Designing a nanobody against an Aha1-like domain

How does a protein grip a surface that mixes oily side chains with polar and acidic ones? Burying nonpolar groups releases water, but burying a charge without a partner is costly. This is the problem posed by our target, an Activator of Hsp90 ATPase homologue 1/2-like C-terminal domain-containing protein. No binding measurements enter this account: every structure and outcome is a computed prediction.

The target: MKDVIIKERILNHPIDKVWNAITNAKEISTWFIEADFKAEKGYQYTFNASGGECSPIKGEVKRANPYTLVYSWIVTENPLETTVKWVLEEVEEGTKLYLEHSGISGYKGETAVEMFNSFNGGWDNCISGLTDYLKQMIHAG

The starting nanobody: QVQLQESGGGLVQAGGSLRLSCAVSGITFRINAGYWYRQAPGKQRELVAIIDIFGIFKYADSAKGRFTISRDNTKNTVYLQMDNLKPEDTAVYYCNARIAGVNYWGQGTQVTVSS

Predicted structure:
Amino acid sequence: MKDVIIKERILNHPIDKVWNAITNAKEISTWFIEADFKAEKGYQYTFNASGGECSPIKGEVKRANPYTLVYSWIVTENPLETTVKWVLEEVEEGTKLYLEHSGISGYKGETAVEMFNSFNGGWDNCISGLTDYLKQMIHAG
Amino acid sequence: QVQLQESGGGLVQAGGSLRLSCAVSGITFRINAGYWYRQAPGKQRELVAIIDIFGIFKYADSAKGRFTISRDNTKNTVYLQMDNLKPEDTAVYYCNARIAGVNYWGQGTQVTVSS
């Protein structure tokens, strides 16, 4: 049973630029999903598309110190606490990004397979969007 | 510059199907969320469906069970599959895309459902 999604990417950008992109609510809202978010342990965050008309994602920030970000991840339509972990590491080429989404097998059965596939595709989309965003921030300024 | 082009509208008999497409061009960021709205003559524009970057979606009550929103990020295109169409679905359908914090509108495509 698949429980964990892992994504890794080398980003040709400084670690603080990548960190700000994944922790700043205005930046997250630009490249990812409209966010009520603060990188503070205990913060109850919400990710919504355009005013909450989609089923929101909610959770709590568990850790947010450079350069590790951990938060719980609950899709309100199919609630179950899962965990998202971002780890950034400075490397010669820029920043190594590690993303882990775990606990997905808790959905059980066919639902777990469906949620895993949905999250897996969504995180691919997310990382591609982050990559594109960082590229455009450099060109804009 | 960002441009949205709707297509796939037209005249269809009640019970029929149409697939609307919204091709987004001129973008350097990904589509955060894609929307379909509609506006019937003399009525306010209303949200029909929304899909976000994770593929999480929501439908207006009038669309549930009959309409399906989807997206193809390799083509920067948002779709609305409309099945079991009814005369009350007659409207101009508008695509909206949220990109880098800004919402962009298409010009609309007419859908006419005859009885």

Residues are numbered sequentially along each chain, without an antibody numbering scheme. Initially, the binder's CDR2 loop meets nonpolar target residues including F32, W73 and W123, while CDR1 reaches target D132. Each candidate carries swaps in the binder and is compared with the template, the best design so far.

We begin with R30F, in CDR1. The arginine lies against target G129 and forms a salt bridge with target D132. Computed binding is about the same, and the template stays. The phenylalanine gives up the bridge but meets target W31, F32 and G129, so nonpolar contact may offset the lost charge pair.

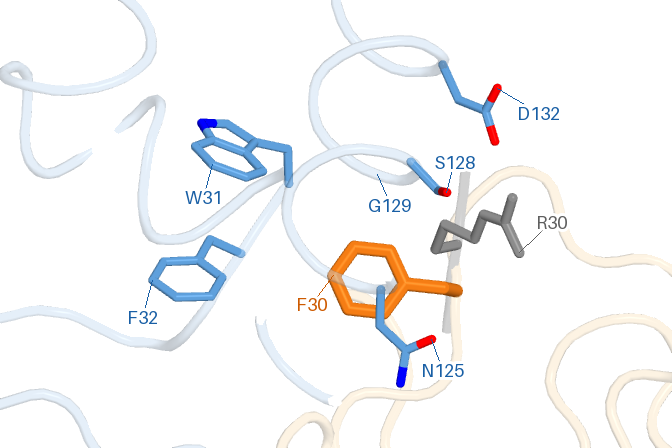
R30F near target W31, F32, G129 and D132, with the old side chain gray, the new one orange and target residues blue. Here and below, any dashes link polar atoms that lie close in one sampled model; the text counts only contacts that most of the models share.

In Y35V+I51V, the CDR1 tyrosine only grazes target S50 and E53, and the CDR2 isoleucine has no consistent partner. The modelled interface is no better or worse, so neither swap is kept. Neither valine holds a contact with the target; probably there is little to lose here in this template.

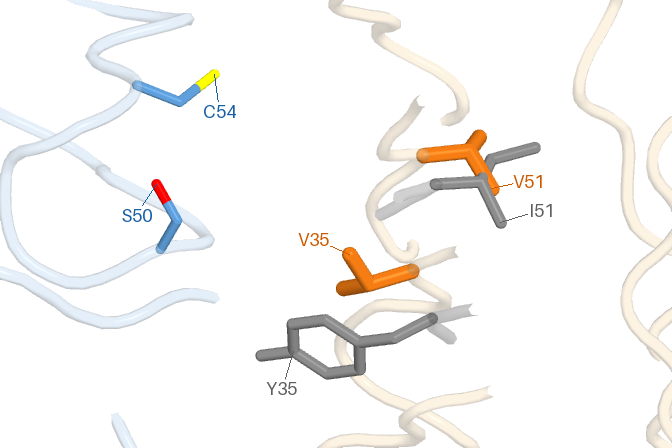
Y35V+I51V, with target S50 and C54.

F54M+I56L changes CDR2. The phenylalanine sits in a pocket of target F32, W73, F119, G122 and W123, while the isoleucine brushes target C54. The pair is predicted to strengthen binding and enters the template. Methionine keeps the same pocket partners, and leucine reaches target I57 and V75. A flexible pocket residue and added nonpolar contact could both help, but this candidate cannot separate them.

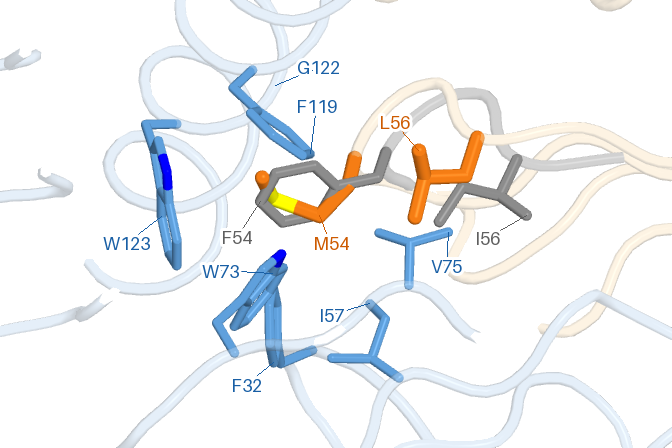
F54M+I56L among target F32, I57, W73, V75, F119 and W123.

T28I replaces a CDR1 threonine that lightly touches target D132 and Q136. The calculation shows no clear preference, and threonine remains. Isoleucine rests against target Q136, a polar partner that presumably offers little reward for extra hydrocarbon.

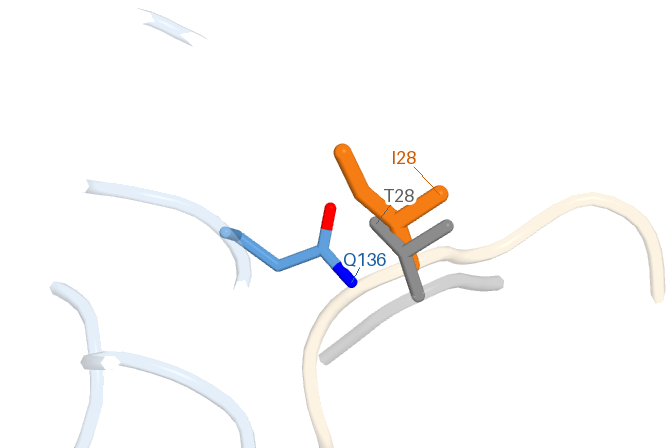
T28I beside target Q136.

I53G removes a CDR2 side chain that lies against target F32 and I33, at a position whose backbone hydrogen-bonds to target N125. Computed binding goes down, and the swap is dropped. Glycine preserves the hydrogen bond but loses the nonpolar contacts, and binder R30 leaves target G129. The isoleucine probably supplies useful packing, and glycine may also loosen the loop.

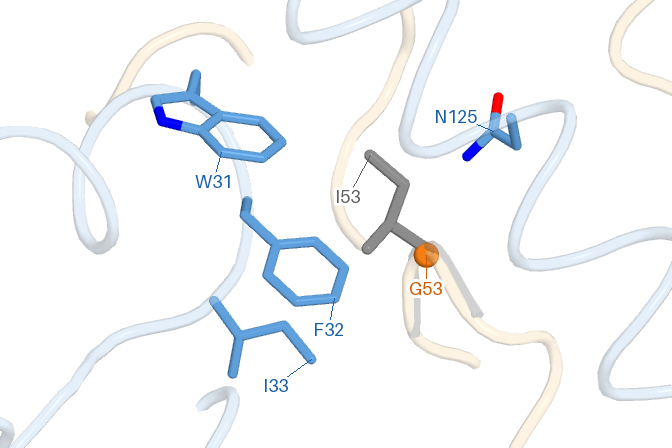
I53G, with target F32, I33 and N125.

Next door, D52L replaces an aspartate in marginal contact with target I33, A49 and C54. This candidate is expected to be a weaker binder and is set aside. Leucine meets target I33 and P56, and CDR3 gains hydrogen bonds. However, binder R30 loses target G129, binder I53 loses target I33, and framework N73 loses its hydrogen bond to target N125. The new contacts seem to come at the expense of established ones.

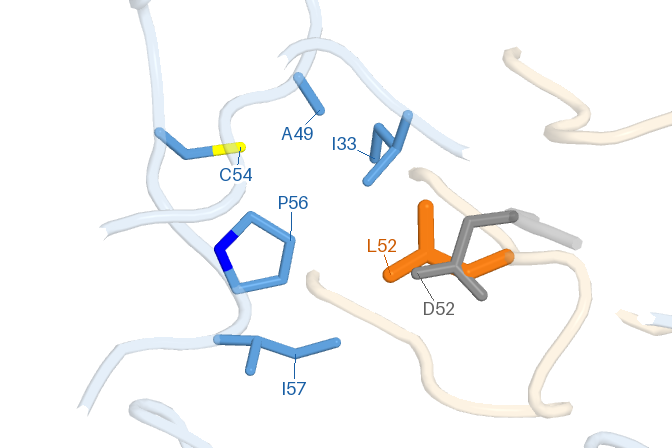
D52L near target I33, A49, C54 and P56.

N32Q lengthens a CDR1 asparagine that hydrogen-bonds to the backbone of target F32. The modelled interface improves, and Q32 joins the template. Glutamine keeps that bond, adds one to the backbone of target S29, and leans against target F32. Its extra methylene plausibly brings the amide within better reach. Elsewhere, binder L56 gains target M115, while binder N73 gives up its hydrogen bond to target N125.

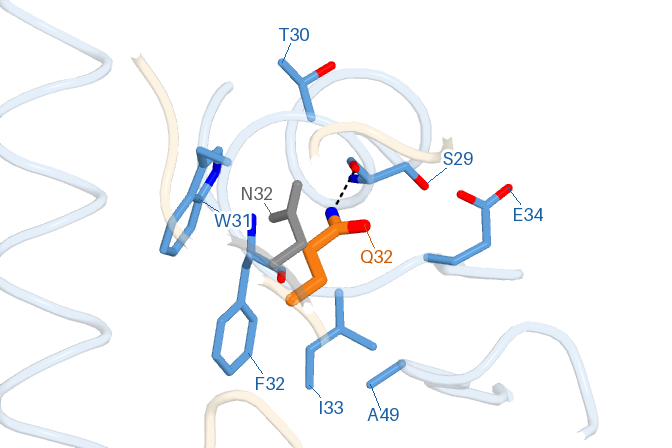
N32Q beside target S29 and F32.

G55P alters a CDR2 glycine whose backbone hydrogen-bonds to target S118. The swap is disfavored by the calculation, so glycine stays. The bond survives, but binder F29, L56 and N73 lose contact with target T30, M115 and N125 respectively, although binder I53 gains the last. Proline's ring restricts the backbone and may shift how the loop sits.

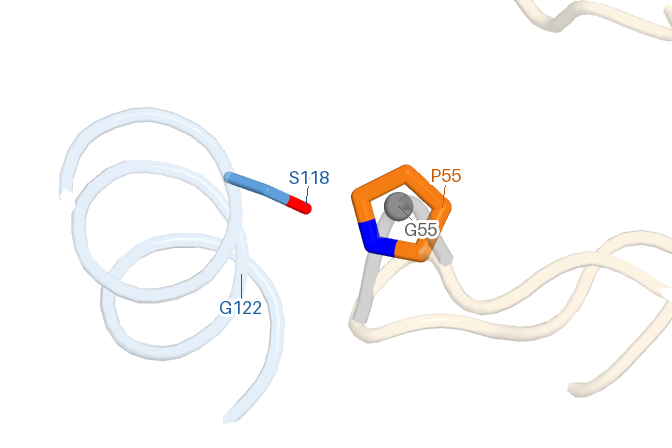
G55P, with target S118 and G122.

R98K+G101F takes us to CDR3, where the arginine forms a salt bridge with target E34 and the glycine skims target S29 and E34. Together the swaps are predicted to weaken binding, and both are discarded. Lysine pairs with target E53 instead, and phenylalanine lies against target S29 and E34. Binder Q32 and L56 lose some packing. A ring against polar groups may be a poor trade, though either swap could be responsible.

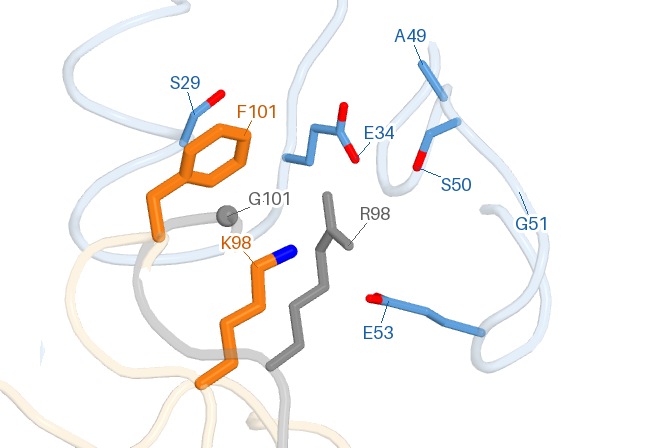
R98K+G101F near target S29, E34 and E53.

A33Y+R98E replaces a CDR1 alanine that grazes target A49 and S50, along with that same arginine bridged to target E34. Computed binding holds roughly level, leaving the template as it is. Glutamate lands near the like charge of target E53, while tyrosine hydrogen-bonds to target N48 and the backbone of target E34. New polar contacts, including some from binder Y35 and D52, may balance the repulsion.

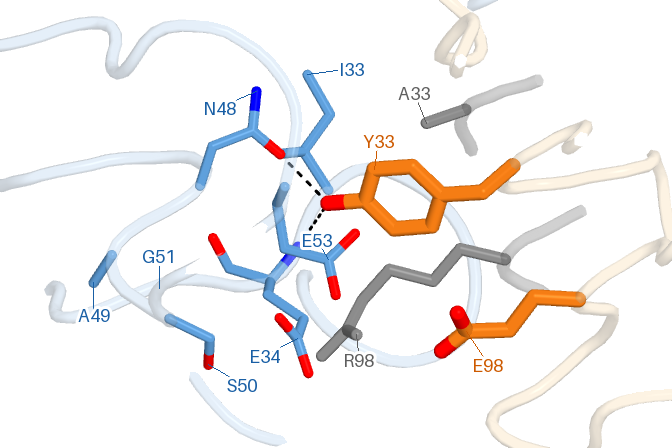
A33Y+R98E, with target E34, N48 and E53.

M54F restores phenylalanine where methionine contacts target F32, W73, F119, G122 and W123. The modelled interface deteriorates, so methionine is retained. The ring keeps those partners and adds target I57, yet binder R30 and N73 lose packing against target G129 and N125. This single swap supports methionine's part in the earlier gain, perhaps because a flexible chain fits the pocket without displacing the rest of the binder.

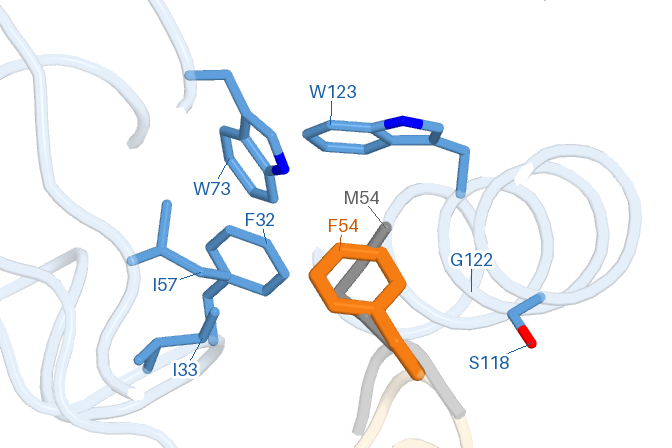
M54F among target F32, I57, W73, G122 and W123.

I50G strips a CDR2 side chain from target S50 and C54. Predicted binding scarcely changes, and the swap is not adopted. Glycine keeps only a faint contact with target C54, suggesting that this packing contributes little or that small rearrangements compensate.

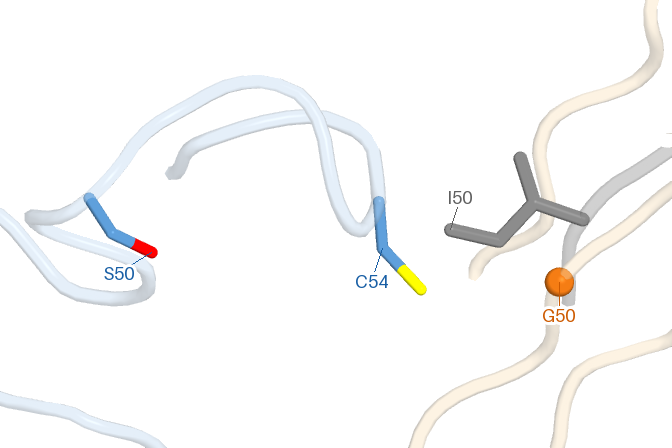
I50G beside target S50 and C54.

In Y35E+L56M, the tyrosine now lies against target S50 and E53 and hydrogen-bonds to the former's backbone; the leucine contacts target V75, M115 and F119. A weaker binder is expected, and the template stands. Glutamate only brushes target N48, while methionine trades target M115 for I57. Lost tyrosine contacts, added charge near an acidic loop or altered packing could each contribute.

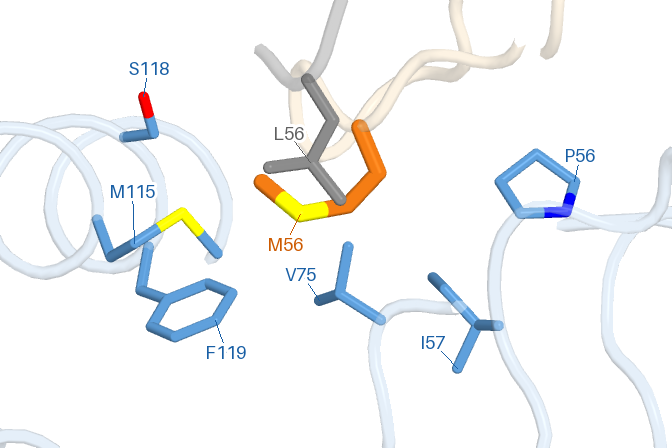
L56M, with target I57, V75, M115 and F119.

G55M returns to the glycine whose backbone bonds to target S118. Computed binding goes up, and this candidate becomes the template. Methionine keeps the bond and lays its side chain across target S118 and G121, while binder N73 regains its hydrogen bond to target N125. These small helix residues likely leave a surface that methionine can cover without proline's backbone constraint.

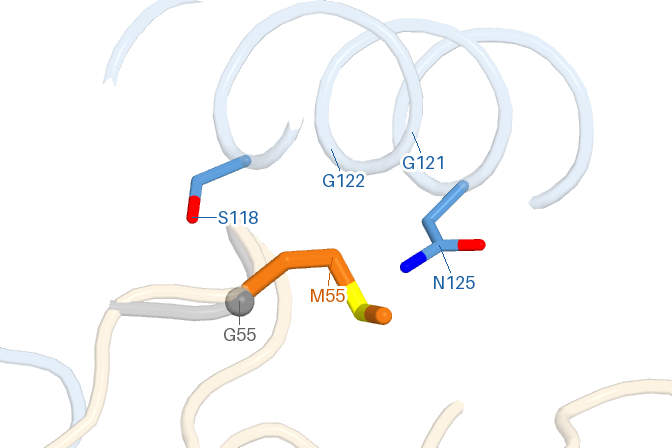
G55M beside target S118, G121 and G122.

R30K replaces an arginine that now hydrogen-bonds to target S128, rests on target S128 and G129, and pairs with target D132. Lysine is favored by the calculation and is carried forward. It retains the packing and salt bridge but loses the hydrogen bonds. The contacts alone do not explain the gain.

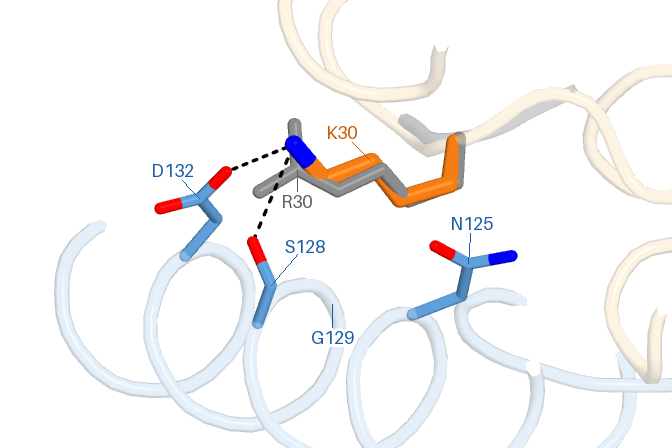
R30K, with target S128, G129 and D132.

L56V+R98G shortens the leucine that meets target V75, M115 and F119, and the arginine that pairs with target E34 and touches target S50. The combination is predicted to weaken binding and is not kept. Valine hardly reaches target V75 and F119, glycine has no lasting partner, and binder T28 and Y35 lose hydrogen bonds. Lost contact is the likely cause, but neither swap is isolated.

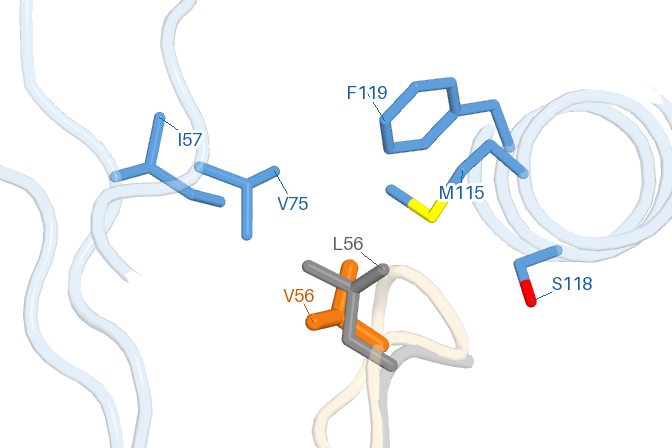
L56V near target V75, M115 and F119.

K58S replaces a CDR2 lysine that forms a salt bridge with target E77. Computed binding goes down, so lysine stays. Serine only grazes target C54 and E77, and several CDR1 contacts rearrange. Being short and neutral, it probably cannot replace the charge pair.

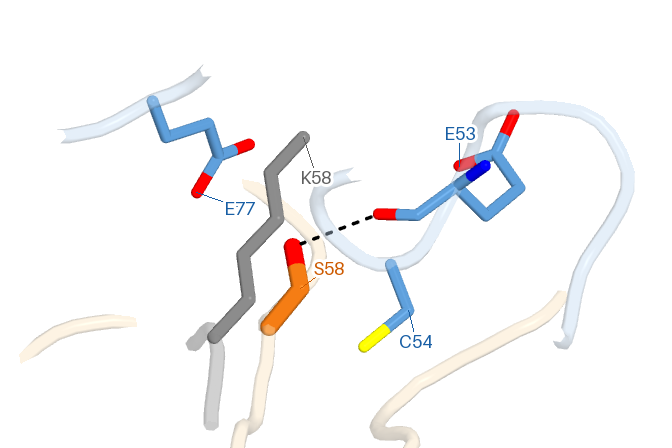
K58S, with target C54 and E77.

The best design overall carries R30K+N32Q+F54M+G55M+I56L. It is predicted to bind far more strongly than the starting nanobody, and its interface is modelled with confidence.

Its sequence: QVQLQESGGGLVQAGGSLRLSCAVSGITFKIQAGYWYRQAPGKQRELVAIIDIMMLFKYADSAKGRFTISRDNTKNTVYLQMDNLKPEDTAVYYCNARIAGVNYWGQGTQVTVSS

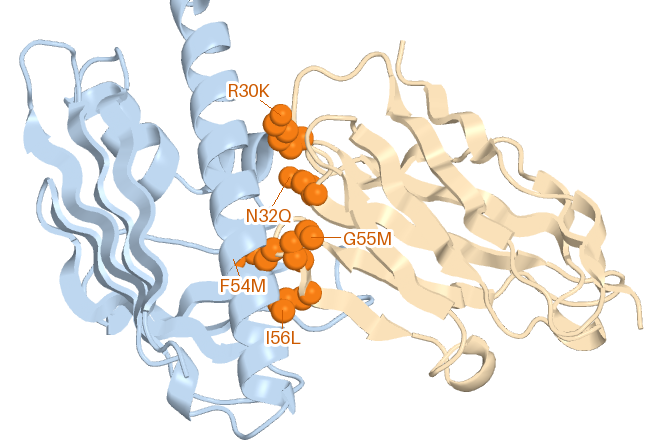
The final complex, with the target pale blue, the binder pale orange and side chains that differ from the start as orange spheres.

What does this target want? The predictions favor a nonpolar core on CDR2. Binder I53 covers target F32 and I33; flexible M54 occupies the pocket of target F32, W73, F119, G122 and W123; and M55 lies across target S118 and G121. Binder L56 meets target V75, M115 and F119, although its contribution is never tested alone.

Around that core, the calculation favors glutamine at binder position 32 to reach the backbone of target S29 and F32, and lysines at binder positions 30 and 58 to pair with target D132 and E77. Binder R98 pairs with target E34, but evidence for it comes only from combined swaps. Binder positions 28 and 50 tolerate the changes tried.

The predictions argue against leucine at binder position 52, glycine at 53, phenylalanine at 54, proline at 55 and serine at 58. More broadly, they caution against adding a local contact while unsettling the rest of the interface.